# Tuning a minibinder against a LysR family regulator

The target was a DNA-binding transcriptional LysR family regulator from Pseudomonadota.

Target sequence: MIRDLDSTLLRTFVTVIEAGSVSNAAVALHRTQAAVSMALRRLEDEVGQRLLERSPRGVKPTSAGSLLLPYAHKVLEIGLAARSALTVGDVSGTVRVGILEDIAMSHLRHALRQFSASFPDVSLEIVVDASPALSQRLASNTLDFAIGDPALIHAEPLVTWRHPLRWAAARSRNADLRDGPLPIIAFGGACRWQENFFATLLDAGIVWRVACTSTSLSAIQSAVEAGLGIALLLDWHVRRDTMHVIDPRAVGLPMPPVAEFGLFSHAKSNDRTSAATALQRFLFRSLQLCLPEDGALGRERATMPLRFPN

Starting binder: MKDLDDIDYNEIPSFKYFAKVFKKKLGITPEELKEKGIKRLKEQGGTIDDLIYAMNELYFELR

Predicted starting complex, target first:
Amino acid sequence: MIRDLDSTLLRTFVTVIEAGSVSNAAVALHRTQAAVSMALRRLEDEVGQRLLERSPRGVKPTSAGSLLLPYAHKVLEIGLAARSALTVGDVSGTVRVGILEDIAMSHLRHALRQFSASFPDVSLEIVVDASPALSQRLASNTLDFAIGDPALIHAEPLVTWRHPLRWAAARSRNADLRDGPLPIIAFGGACRWQENFFATLLDAGIVWRVACTSTSLSAIQSAVEAGLGIALLLDWHVRRDTMHVIDPRAVGLPMPPVAEFGLFSHAKSNDRTSAATALQRFLFRSLQLCLPEDGALGRERATMPLRFPN
Amino acid sequence: MKDLDDIDYNEIPSFKYFAKVFKKKLGITPEELKEKGIKRLKEQGGTIDDLIYAMNELYFELR
């Protein structure tokens, strides 16, 4: 029989890591520091391993804590979805969300499917398109929400977040990357982060060429698999059976850039349907729990609103 | 430098990419870019790889 992990203790654990200290977590949880410390000790007793390291410089997860953390996030997410389903059981109607193809293969796509299962009387329509088209659809009120590049969507984001990109190459590629111009497989559309990043390659002593360009993610992935060059991909777009992630330091490449995303809405909250309101609440909670850890962002999130200034 | 003049630059992926970016940022037509690139290679004595290097330099200057 599998023993349950106490979700209250998991929330305390997540909150301490996100806040960077027991003191800050106690404030966030409306608890005393003693109560927070006791909860952490109880969780460690239940799993039989130490999960956090304390020092004068703050709190960080142990090896075991780092392993537990993504699972703790998932438990809390599912619990939240269940409570939302019970609380808004009469929610109905249509909600339309536009997303980038990059996002369509991410954790967020899975979260949207869980939303649909939790709210069976809500018709969730998902449109996949590029950020300029999503911006137009949002402005014309043909979408309730859009998720895309904040630089290309002409609205105020409700929240933004970042994901690192990876240098991806064919698994069989044993090329010396210094043999002539670096062959890059590029996205064919206008892409500000890509243009800005490529401009910095010469600073690193790297001459580069475009081996292939496409607006299709699957075509870019296939070109990488064929060994035509290397590409900057989101981690979940790297097909680990046919590609690998290049360690940039090992081959003299600059560190890949960070892709930024934002969540946008066409209307103010008092104009939203009950279905759109439910989805917004679900997305905010899912984004808060599913965002990758970033030491600077983690601490700032504990003390800052979800919405960042541009 | 007959080989330089005979090349279909519009079929070279690097040229297509850089021409699109330079048109957007500088207003240079693809034909203007071709003409400037060929002139530079003839003056300096080079190959298509040297054109790629020159386009990298211009790309860098636009940051």

All structures and binding changes here were predicted by computer, and none was measured at the bench.

## Helix 3 and the C-terminus

Round 1 tested I52P in the binder's third helix, where I52 rested against target P181 and R209. With this mutation made, recognition of the target was predicted to deteriorate. The variant had no reliable bound structure. Proline lacks a backbone NH and may have distorted the helix. The starting binder remained the template, the best design so far.

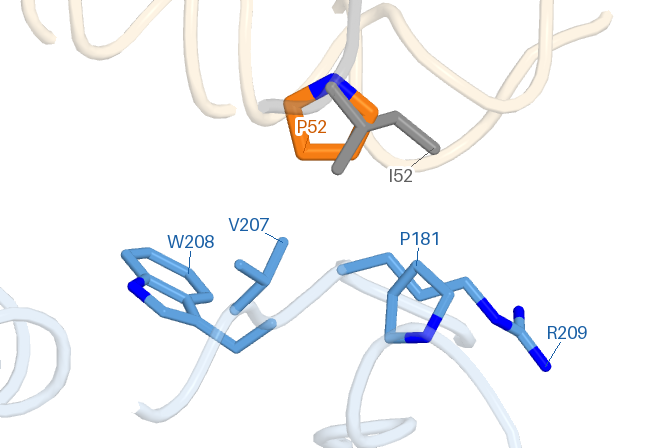
I52P overlaid on the earlier pose near target P181 and R209, with the old side chain gray, the new one orange and target residues blue. These views use one predicted model apiece and draw its polar contacts as dashes; a bond that most other predictions lack is treated as absent in the text.

Round 2 tried F60Q, replacing a ring that lay against target L202 and D203. Once glutamine was in place, the binder was predicted to bind far more tightly, and this variant became the template. Q60 hydrogen-bonded to the backbone of target L202, and the whole binder shifted. In its first helix, Y17 gained a hydrogen bond to the backbone of target F187, while F18 and V21 settled against target L202 and F198, respectively. In exchange, binder P13 left target A211, S14 lost its backbone-to-backbone bond with target V210, and K20 lost its bond to target G188. Removing the bulky ring probably let the binder sit better on this hydrophobic surface.

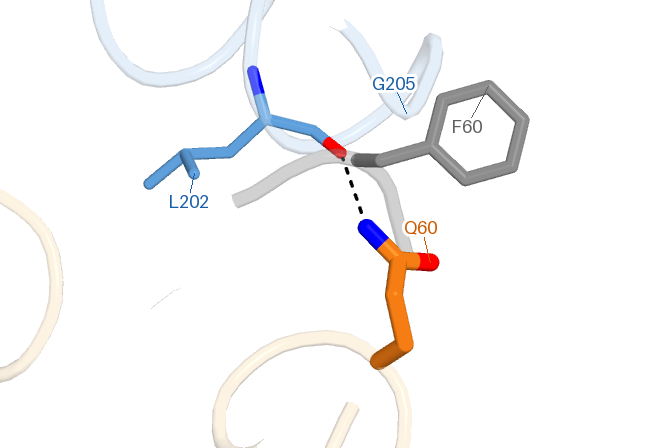
F60Q beside target L202 and G205, with the old binder overlaid on the new pose.

In round 3 the binder was changed by N56L, at a residue that now only grazed target L202, G205, I206 and V207. What followed for predicted binding was a large impairment. No convincing complex emerged, and such light contacts do not readily explain the loss. Possibly a small polar side chain suited the nearby target backbone better than leucine.

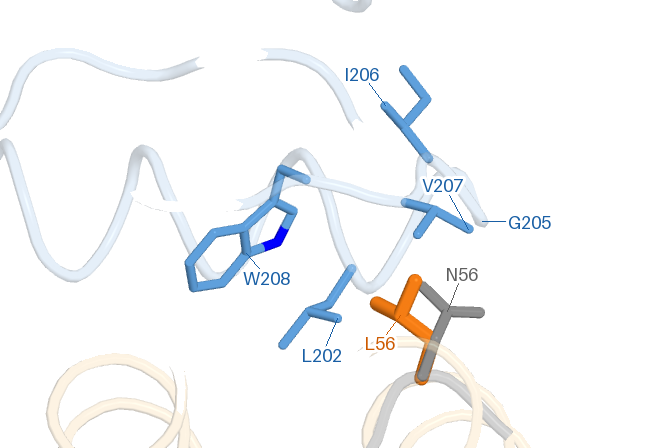
N56L overlaid on the earlier pose, near target L202, G205, I206 and V207.

Round 4 made Y59L. The tyrosine leaned on target L202 and D203 and hydrogen-bonded to the latter. With leucine there, modelled recognition deteriorated sharply, and the binder could not be placed with confidence. Leucine is hydrophobic too, so the loss suggested a need for the broad ring, its hydroxyl or both.

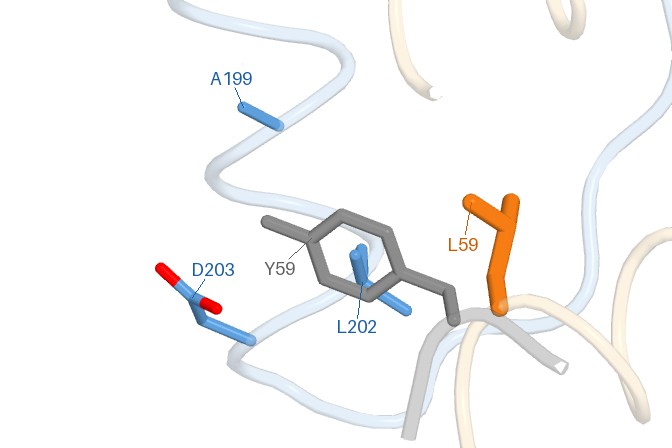
Y59L with target A199, L202 and D203.

Round 5 put Y59E at the same contact with target L202 and D203. Once it carried glutamate, the binder was expected to hold the target far more loosely. Its position was uncertain, but a carboxylate would likely repel D203 and cover L202 poorly.

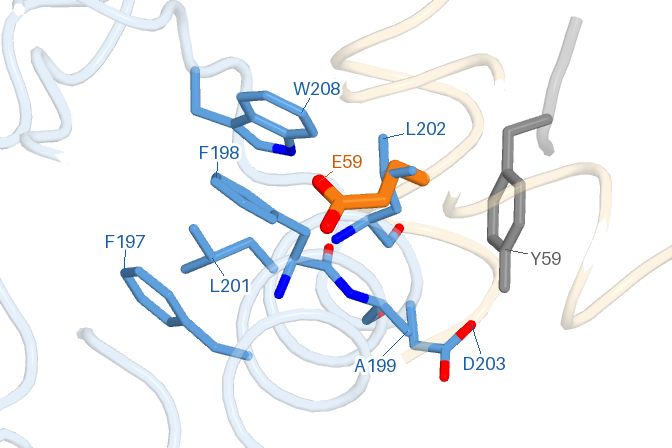
Y59E overlaid on the earlier pose, near target A199, L202 and D203.

Round 6 changed the binder by I52Y, returning to the isoleucine against target P181 and R209. The computed result was no net effect, so the template stayed. Tyrosine kept both partners, while binder N56 gained contact with target G205 and binder R63 lost its packing against target D203. The site apparently had room for a ring without rewarding it.

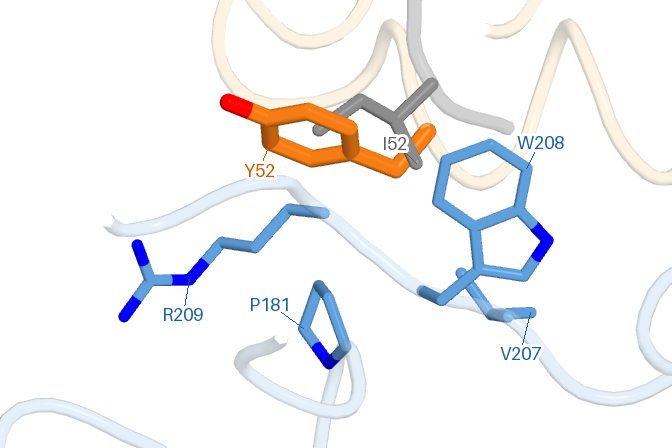
I52Y with target P181, V207 and R209.

Round 7 tested R63D at the binder's C-terminus. The arginine lay along target D203, forming a salt bridge with its side chain and a hydrogen bond with its backbone. With the charge reversed, predicted recognition fell steeply and no dependable pose remained. The likely cause was that an attraction to D203 had become a repulsion.

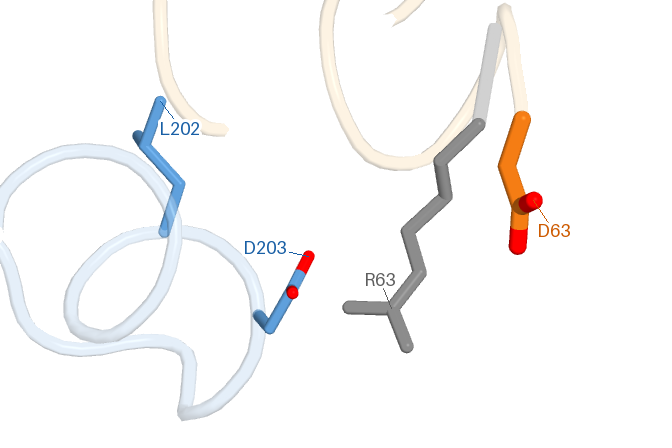
R63D with target L202 and D203.

## The binding faces of helices 1 and 3

Round 8 introduced Y17K in helix 1. The tyrosine sat among target A186, F198, W208 and V210, with hydrogen bonds to T213 and the backbone of F187. Once lysine took its place, the binder was predicted to bind much more weakly. There was no trustworthy complex to inspect, but burying a charge among those nonpolar residues would probably be costly.

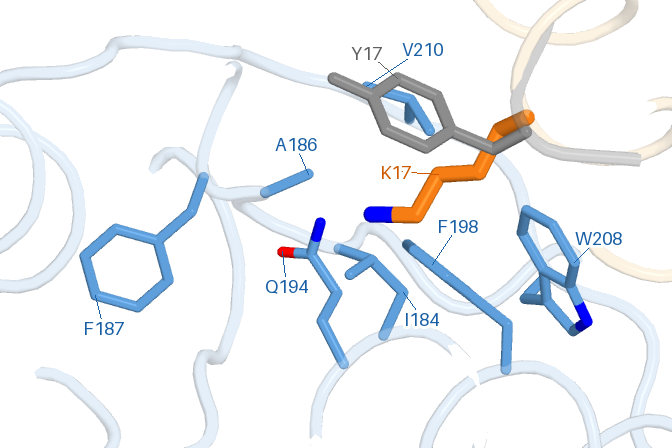
Y17K overlaid on the earlier pose, among target A186, F198, W208 and V210.

In round 9 the mutation was Y53Q, at a helix 3 ring that covered target P181 and V207. What followed was an impairment of predicted binding. Glutamine lost P181 and only brushed V207, which suggested that this patch needed a broader nonpolar partner.

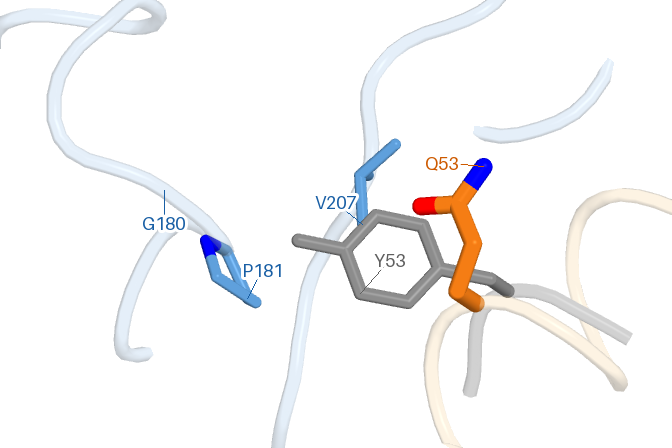
Y53Q with target G180, P181 and V207.

Round 10 tried Y53W on the same tyrosine over target P181 and V207. With this swap, recognition was expected to deteriorate severely. The binder found no well-defined position, perhaps because the larger indole could not fit where a single ring had.

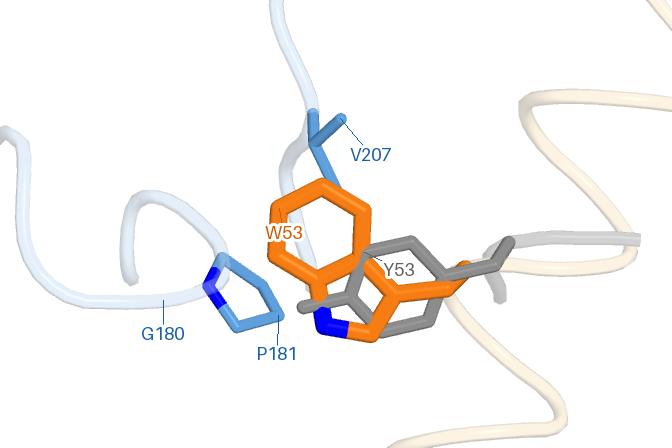
Y53W with target G180, P181 and V207.

Round 11 made V21G in helix 1, where valine nestled against target F198, A199 and L202. Once that side chain was gone, the modelled binder held on more loosely. G21 hardly reached L202, and a new contact between binder F22 and target L202 did not make up the difference. Glycine probably left a gap in the hydrophobic packing and may also have destabilized the helix.

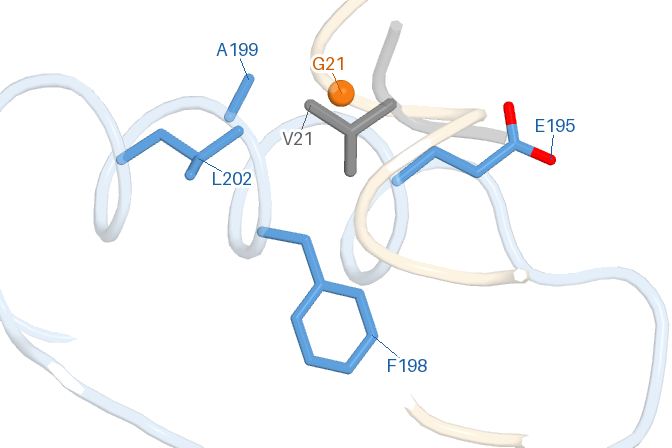
V21G with target F198, A199 and L202.

Round 12 changed the binder by Q60R, replacing the glutamine bonded to the backbone of target L202. The consequence for computed binding was a major loss, with no reliable bound arrangement. Arginine can donate hydrogen bonds and target D203 was close, but like the original phenylalanine it may have been too large for this spot.

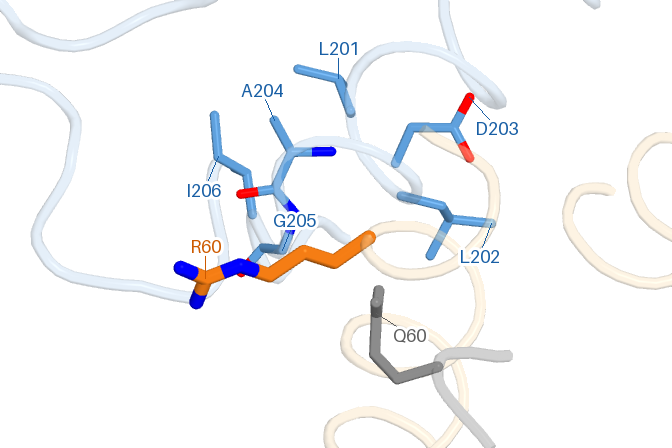
Q60R overlaid on the earlier pose, near target L202, D203 and G205.

Round 13 tested I52V, trimming one carbon from the side chain against target P181 and R209. With this mutation made, predicted recognition improved, and the template now carried I52V+F60Q. Valine kept both contacts and added target V207. Its compact shape may have let the helix settle more snugly, although the tolerance for tyrosine showed that size alone was not the explanation.

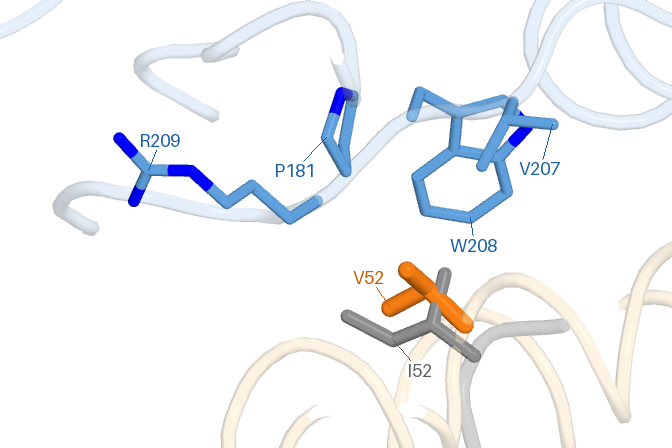
I52V with target P181, V207 and R209.

## The patch around target F198 and its edges

Round 14 tried Y17R. In the new template, Y17 touched target A186, F198, W208, V210 and T213 and still bonded to the backbone of F187. Once arginine was installed, the binder was predicted to bind far more loosely and had no credible pose. As with lysine, a positive charge in a hydrophobic site was the probable trouble.

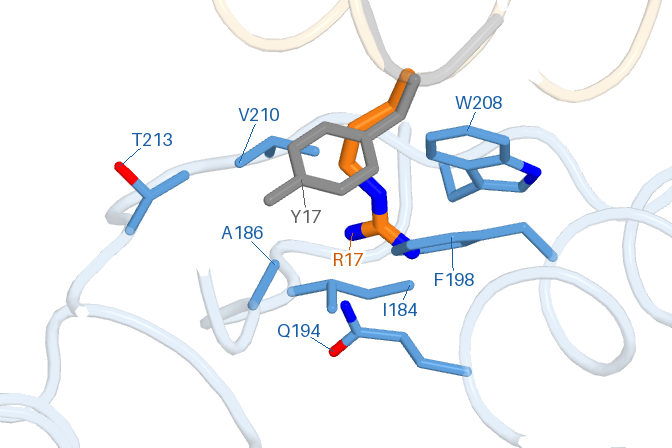
Y17R overlaid on the earlier pose, among target A186, F198, W208 and V210.

Round 15 changed the same residue by Y17A, removing the ring from that patch along with its bond to target F187. What followed for modelled binding was essentially no change, and the template kept its tyrosine. Alanine still touched target F198 and W208. Meanwhile binder K20 formed a salt bridge with target E195, and binder K25 formed one with target D203. These may have offset the lost packing, and a small nonpolar residue was apparently much easier to accommodate than a charged one.

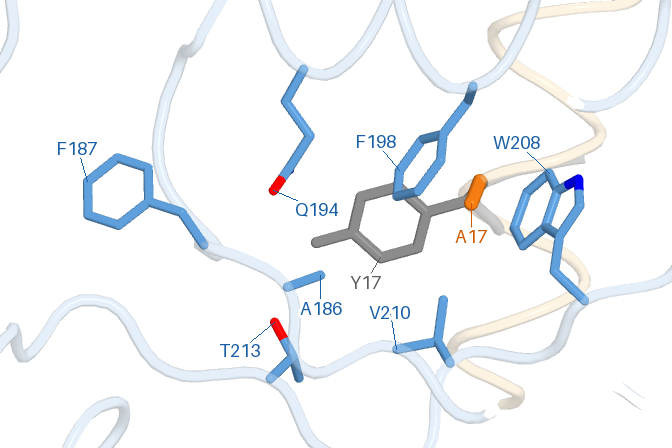
Y17A with target A186, F187, F198, W208 and V210.

Round 16 made Y53F, taking the hydroxyl off the ring over target P181 and V207. With this mutation, recognition was expected to continue about unaltered, so it was not carried forward. Phenylalanine kept both contacts, implying that the ring did the work at this position.

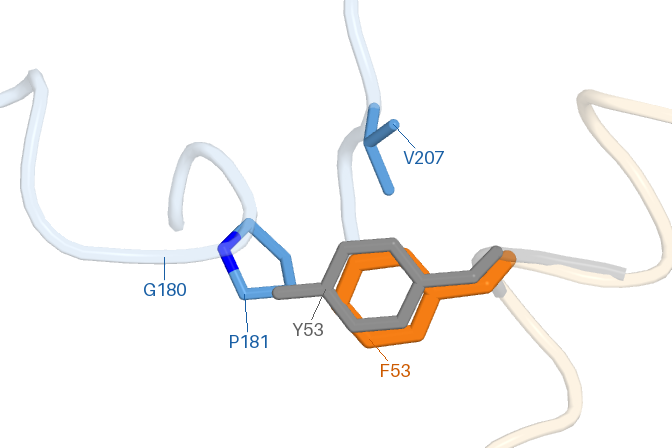
Y53F with target G180, P181 and V207.

Round 17 tested Q60I, again at the glutamine bonded to the backbone of target L202. Once it carried isoleucine, the binder was predicted to bind much as before, and the template stood. I60 only skimmed L202. Binder K20 gained contact with target E195, K24 formed a salt bridge with that residue, and K25 hydrogen-bonded to target N196. Against that, binder V21 left target L202, while Y59 lost its hydrogen bond to target D203 and R63 its packing there. The glutamine's hydrogen bond thus looked replaceable, and the gain from F60Q may have come mainly from removing phenylalanine.

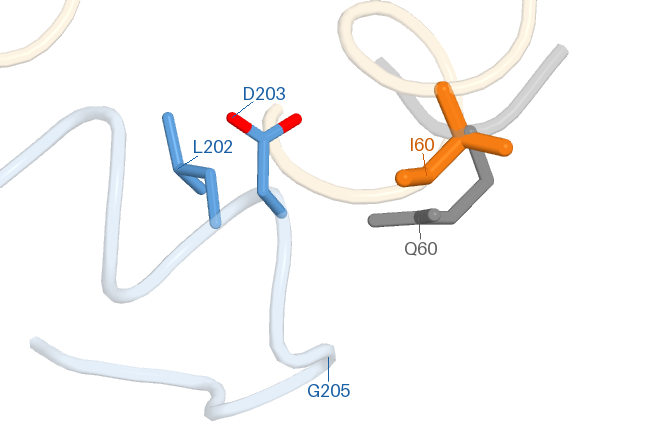
Q60I with target L202, D203 and G205.

## The interface as a whole

The best design was I52V+F60Q, with a confidently modelled interface and far better predicted binding than the start.

Its sequence: MKDLDDIDYNEIPSFKYFAKVFKKKLGITPEELKEKGIKRLKEQGGTIDDLVYAMNELYQELR

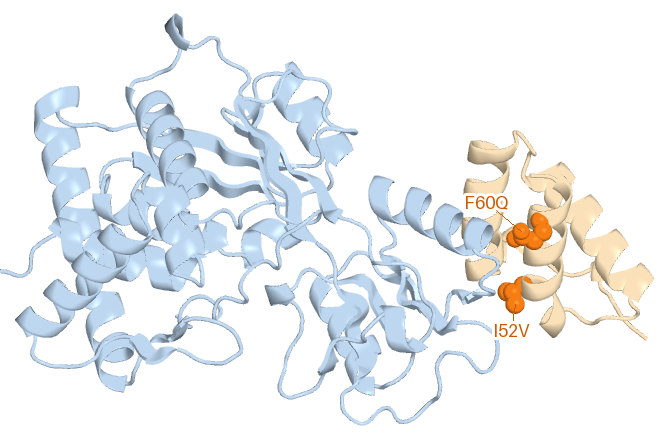
The whole final complex, with the target pale blue, the binder pale orange and the changed side chains, V52 and Q60, as orange spheres.

The predictions favored a binder that covered the target's hydrophobic surface around F198, L202 and W208 with helix 1. That meant nonpolar bulk at binder position 21, where valine beat glycine, and an uncharged residue at 17, where tyrosine or alanine served and lysine and arginine were heavily penalized.

Along helix 3, target P181 and V207 were best met by valine at binder position 52, avoiding proline, and by a single aromatic ring at 53, avoiding glutamine and tryptophan. Asparagine was preferred over leucine at 56, where it hydrogen-bonded to the backbone of target I206 in the best design. Near target L202 and D203, the predictions favored tyrosine at 59, a medium-sized neutral residue such as glutamine or isoleucine at 60, and arginine at 63. The things to avoid there were leucine at 59, phenylalanine or arginine at 60, and acidic side chains facing D203.